# An antibody Fv against CcmA: the interface, substitution by substitution

The target is cell shape determination protein CcmA from Thermohalobacteraceae, possibly one domain of it: MSKSKSLMVLEKNALFQGTLNASGDIKINGIFKGDIYSANNVYISSTGKIIGNVEADNIIINGEVNGNIKAKTKIHLTENSILTGDIITKKFIIDRGAFFNGKCKRIN

The starting binder is an antibody Fv: VH: EVQLVESGGGLVQPGGSLRLSCATSGFTFSEYAMSWVRQPPGKALEWLGFIRSKAQGETTEYSASVKGRFSISRDNSQSILYLQMNTLRAEDSATYYCARLMDKSLAMRYWGQGTSVTVSS VL: DIVMTQSPSSLAVSAGEKVTMSCKSSQSLYDSEYDDDALAWYQQKPGQSPKLLIYWAFVQASGVPDRFTGSGSGTDFTLTINGVQAEDLAVYYCKQSLSGHTFGGGTKLELK

## The site

The heavy chain meets the target at I93 through R96 and at E79. The light chain covers target strand residues Y43, I60, K74, H76 and I93, along with nearby loops. Numbering runs sequentially along each chain, and binder residues carry their chain's name.

All structures and binding effects here, however plausible, are computed and not measured. Each variant is built on the best design so far, the template, and compared with it.

## CDR-H3 and its light-chain partners

If heavy-chain D103E and K104Y are made with light-chain D36G, the binder is predicted to bind worse. The original residues form salt bridges with target R96, D95 and K74, respectively. Tyrosine and glycine cannot keep theirs, but the variant has no reliable pose to show which change matters.

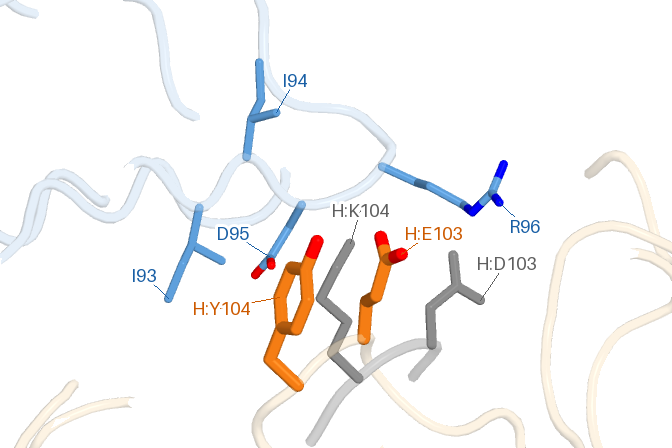
Heavy-chain K104Y and D103E beside target I93 through R96, with old side chains gray, new ones orange and target residues blue. In every panel, a dashed line is a polar contact in that particular model; the text follows the consensus of the predictions, so the two can differ.

With heavy-chain D103V and light-chain Q60L, predicted affinity is lower than the template's. Valine has no charge to offer target R96. Light-chain Q60 hydrogen-bonds to target Y43 and N62 through backbone atoms, and the uncertain structure leaves open whether leucine preserves this.

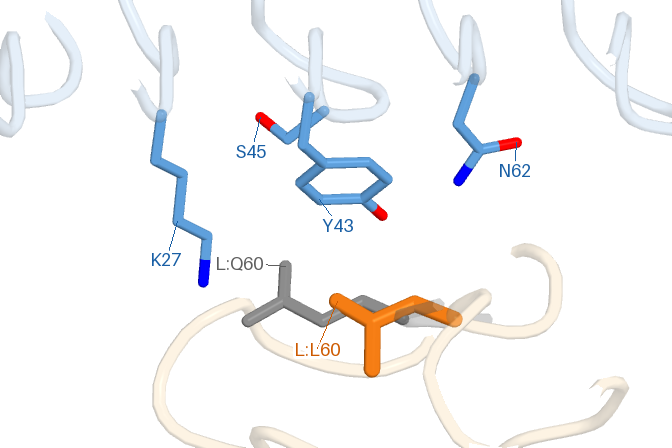
Light-chain Q60L near target K27, Y43, S45 and N62.

Introduced together, heavy-chain D103V and light-chain D36G compromise the modelled affinity. No dependable pose emerges, but removing the acids that pair with target R96 and K74 plausibly loosens both chains.

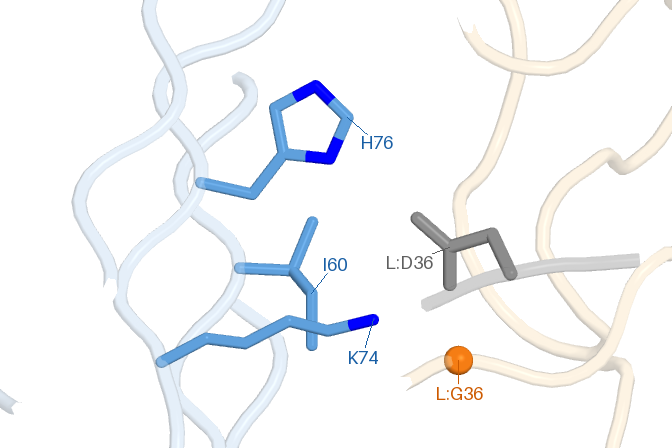
Light-chain D36G near target I60, K74 and H76.

## The light-chain loops and the strand face

If light-chain Y34R, F58I and S62D are made, weaker binding is expected. In the template the two rings rest on target I93 and I60, while the serine only grazes target N80. The new arrangement is unresolved, though arginine seems a poor partner for a hydrophobic spot next to target K91.

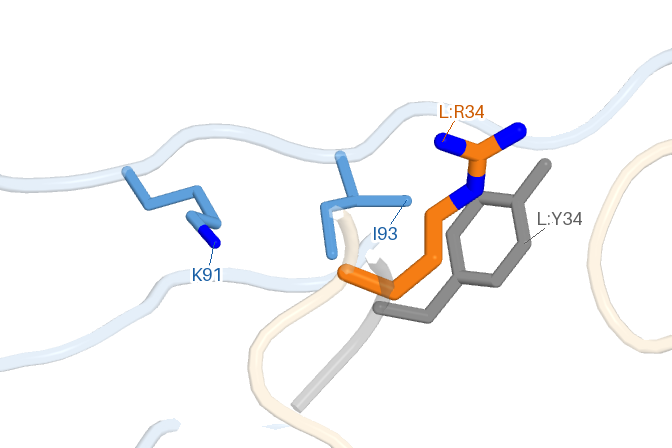
Light-chain Y34R near target K91 and I93.

The light-chain D35P and Y55N variant has lower computed affinity. The aspartate makes a backbone hydrogen bond with target K74, and the tyrosine brushes target N62, T78 and E79. Proline may distort the loop, but no trustworthy structure confirms it.

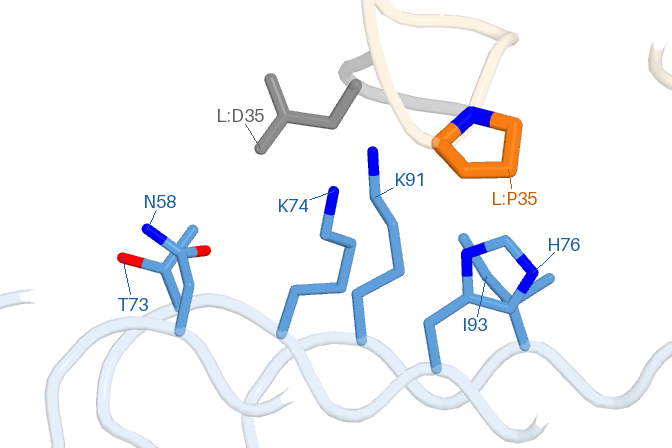
Light-chain D35P, laid onto the earlier design's pose, near target N58, T73, K74, H76, K91 and I93.

Heavy-chain Y32S with light-chain D35T reduces predicted affinity and leaves the pose uncertain. Serine lacks the ring that lies against target R96, a likely cost. Threonine could in principle keep the backbone bond to target K74.

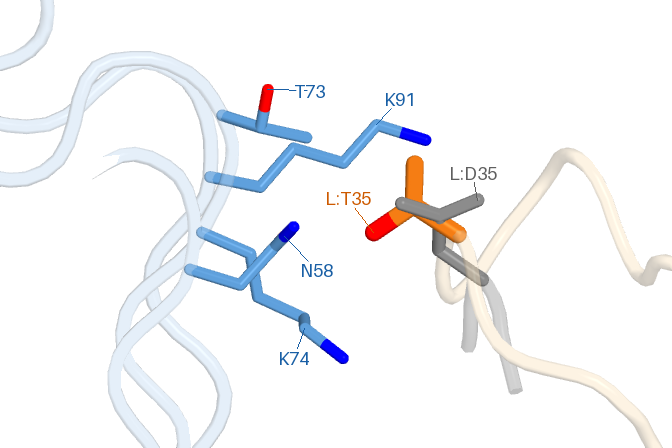
Light-chain D35T near target N58, T73, K74 and K91.

If heavy-chain D103Q and light-chain S62K are made, the binder is expected to bind less well. Glutamine gives up the charge facing target R96, and lysine puts a long, positive side chain where serine hardly reaches target N80. Without a settled pose, their effects cannot be separated.

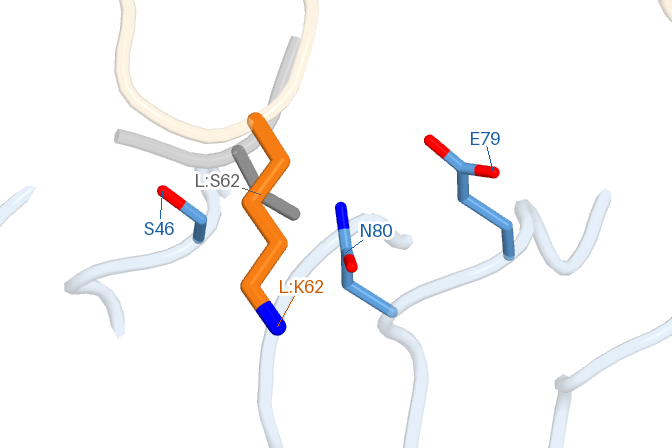
Light-chain S62K near target S46, E79 and N80.

## The heavy-chain loops around R96

With heavy-chain M102I, D103E and K104N, predicted affinity is higher, and this variant becomes the template. Heavy-chain E103 trades the salt bridge for packing against target R96 and a hydrogen bond to its backbone. Heavy-chain N104 hydrogen-bonds to target D95, giving up lysine's salt bridge and its contacts with target I93 and I94, while heavy-chain I102 only skims the surface.

Nearby, heavy-chain E31 now leans on target R96, and heavy-chain R100 replaces R109 as the partner of target E79. D103E also appears in the first variant, so the gain seems to depend on the combination.

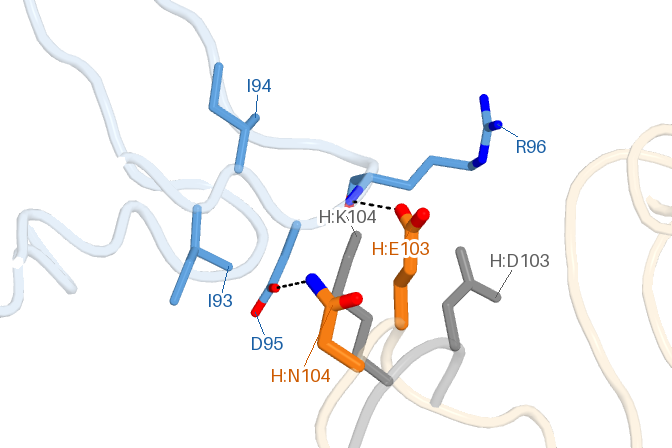
Heavy-chain K104N and D103E beside target I93, I94, D95 and R96.

Introducing heavy-chain Y32N and Y110F with light-chain D35S sharply lowers modelled affinity. The ring against target R96 goes, as does the salt bridge that light-chain D35 makes with target K91 in this template. Heavy-chain Y110 has only a faint contact with target E79. The variant cannot be placed reliably, so the cause remains open.

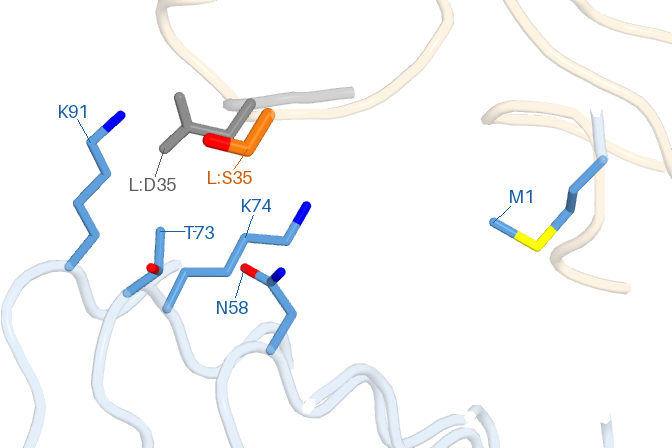
Light-chain D35S near target M1, N58, T73, K74 and K91.

If heavy-chain A55E and light-chain W56I are made, the binder is predicted to bind far better, and both are carried forward. The alanine has no steady contact, whereas glutamate forms a salt bridge with target R96. Isoleucine only grazes target I60 and H76, where tryptophan rested on H76.

Heavy-chain N104 also gains packing on target I93, and light-chain D66 no longer sits close to the like charge of target E11. The new salt bridge is an attractive explanation, but neither substitution is tested alone.

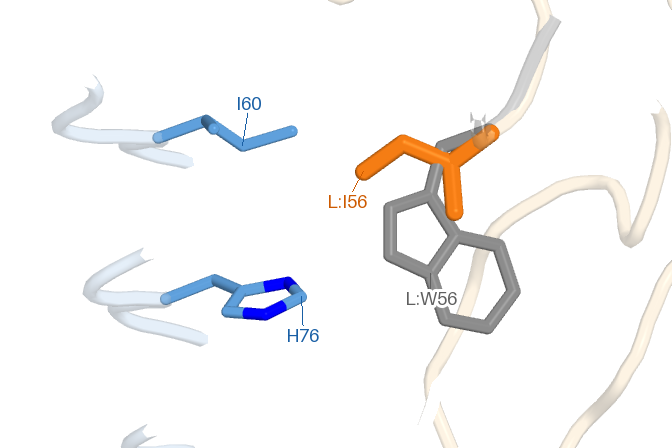
Light-chain W56I near target I60 and H76.

## The surface from Y43 to E79

The light-chain D35T and F58A variant has much lower computed affinity. Threonine keeps the contacts with target T73 and K74 but loses the salt bridge to K91. Alanine scarcely reaches target Y43, where phenylalanine covered both Y43 and I60.

Light-chain V59 and Q60 also lose contacts with target N62 and Y43, respectively, and light-chain D66 again approaches target E11. This suggests that the ring helps seat the whole of CDR-L2.

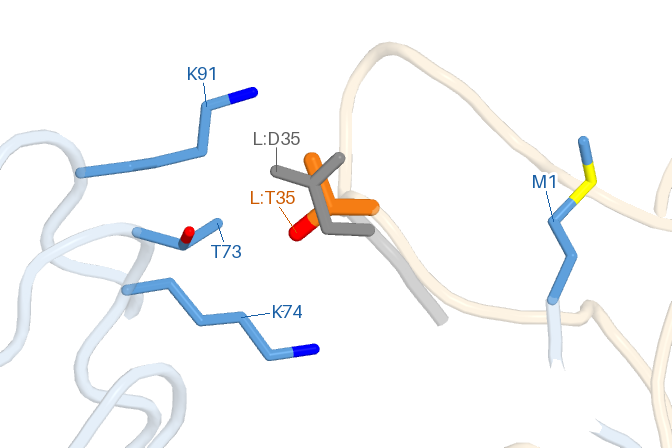
Light-chain D35T near target M1, T73, K74 and K91.

Introduced together, heavy-chain R100Y and E103D with light-chain Y55D severely compromise predicted affinity. They remove the salt bridge to target E79, shorten the side chain lying on target R96, and replace a ring on target T78 with an acid. Repulsion from target E79 is possible, though no credible pose is available to check.

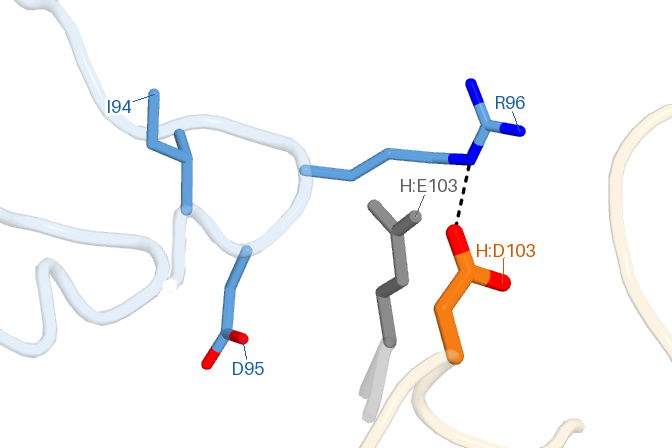
Heavy-chain E103D near target I94, D95 and R96.

If light-chain D35T, D36E and S62H are made, stronger binding is expected, and the template takes all three. Threonine again loses the salt bridge to target K91 but here adds a hydrogen bond to target K74. The longer glutamate keeps its salt bridge with K74, packs against target K74 and H76, and hydrogen-bonds to H76. Histidine fills space that serine left open, resting on target S46 and N80 and hydrogen-bonding to target N62.

Light-chain S32 loses a backbone bond to target K91. Since D35T is tolerated here, its earlier setbacks may owe more to the accompanying substitutions.

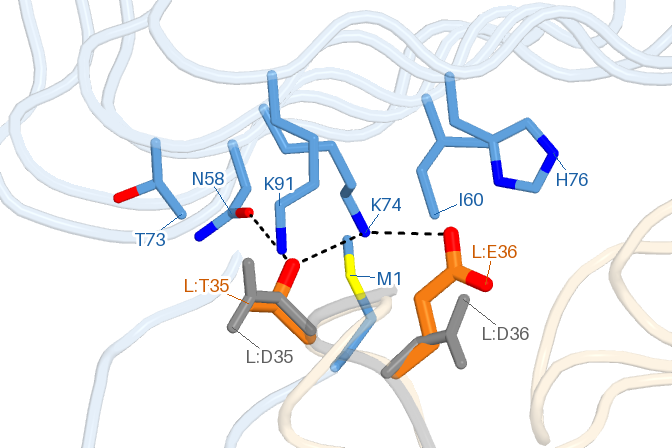
Light-chain D35T and D36E near target M1, N58, I60, T73, K74, H76 and K91.

With heavy-chain R100Y and N104H plus light-chain E36W, modelled affinity is far lower. Histidine keeps asparagine's contacts with target I93 and D95. Tyrosine, however, offers target E79 only a hydrogen bond, and tryptophan retains only packing on target H76. Light-chain D66 also loses a salt bridge with target K12. The lost charge pairs probably account for much of the drop.

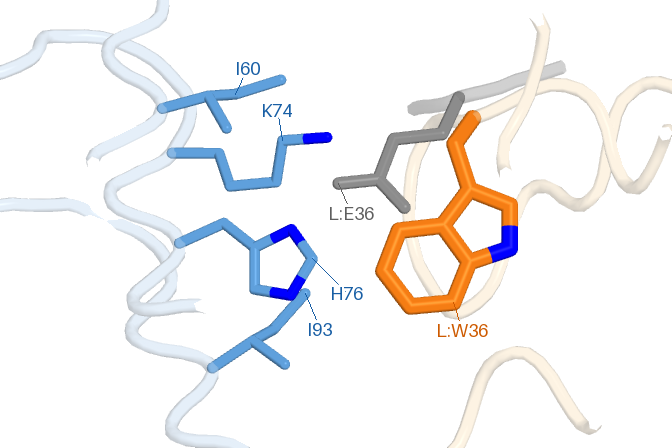
Light-chain E36W near target I60, K74, H76 and I93.

## The edge around E79

Introduced into the heavy chain, Y32R and I102R greatly weaken predicted affinity. The template residues pack against target R96 and E79, respectively. The pose is undetermined, but added positive charge near R96 could be repulsive.

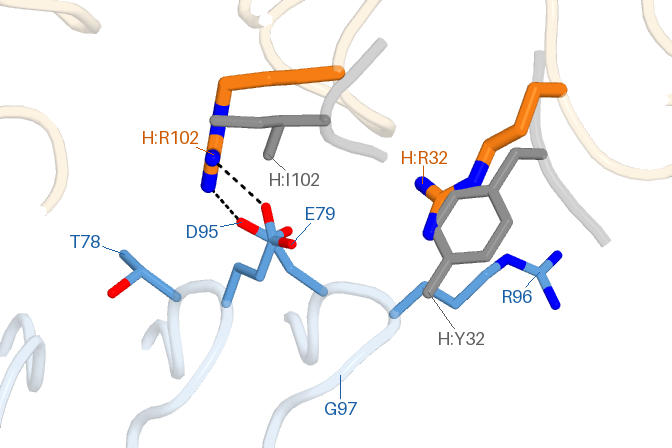
Heavy-chain I102R and Y32R near target T78, E79, D95, R96 and G97.

If heavy-chain R109Y and light-chain Y55H are made, the binder is expected to bind far worse. Both original residues only brush the target around E79, and the variant has no convincing pose. The contacts do not explain so large a loss.

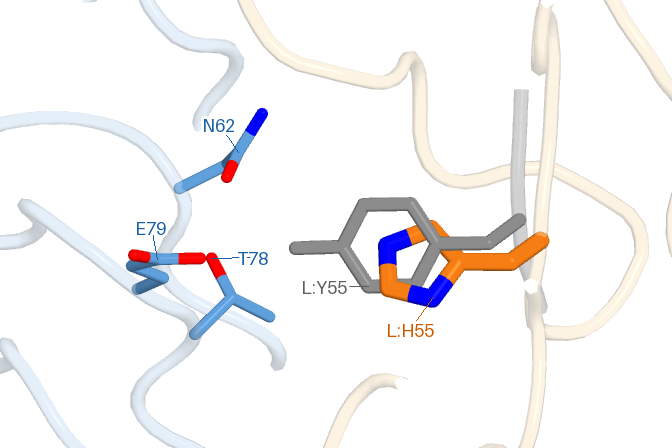
Light-chain Y55H near target N62, T78 and E79.

## What this target wants

The best design carries heavy-chain A55E, M102I, D103E and K104N with light-chain D35T, D36E, W56I and S62H. It has a confidently modelled interface and is predicted to bind far better than the start.

Its sequence is: VH: EVQLVESGGGLVQPGGSLRLSCATSGFTFSEYAMSWVRQPPGKALEWLGFIRSKEQGETTEYSASVKGRFSISRDNSQSILYLQMNTLRAEDSATYYCARLIENSLAMRYWGQGTSVTVSS VL: DIVMTQSPSSLAVSAGEKVTMSCKSSQSLYDSEYTEDALAWYQQKPGQSPKLLIYIAFVQAHGVPDRFTGSGSGTDFTLTINGVQAEDLAVYYCKQSLSGHTFGGGTKLELK

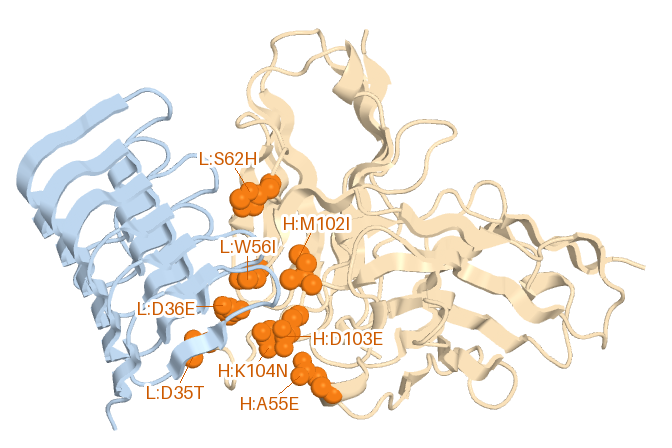
The final complex, with the target pale blue, the binder pale orange and side chains that differ from the start as orange spheres.

The predictions favor surrounding target R96 with acids and a ring: heavy-chain E31, E55, E103 and Y32. Target E79 suits a positive partner, heavy-chain R100, and target D95 a hydrogen-bonding one such as heavy-chain N104.

On the light chain, they favor the long acid E36 at target K74 and H76, with T35 beside it. They also favor aromatic cover from Y34 on target I93 and from F58 on target Y43 and I60, and a polar ring, H62, among target S46, N62 and N80.

They argue against removing the charges at heavy-chain 100 and 103 or light-chain 36, and against replacing heavy-chain Y32 or light-chain F58. Every variant that replaces light-chain Y55 also fares worse, despite its modest contacts. Because substitutions always come in groups, these preferences are firmer for the combinations than for any single position.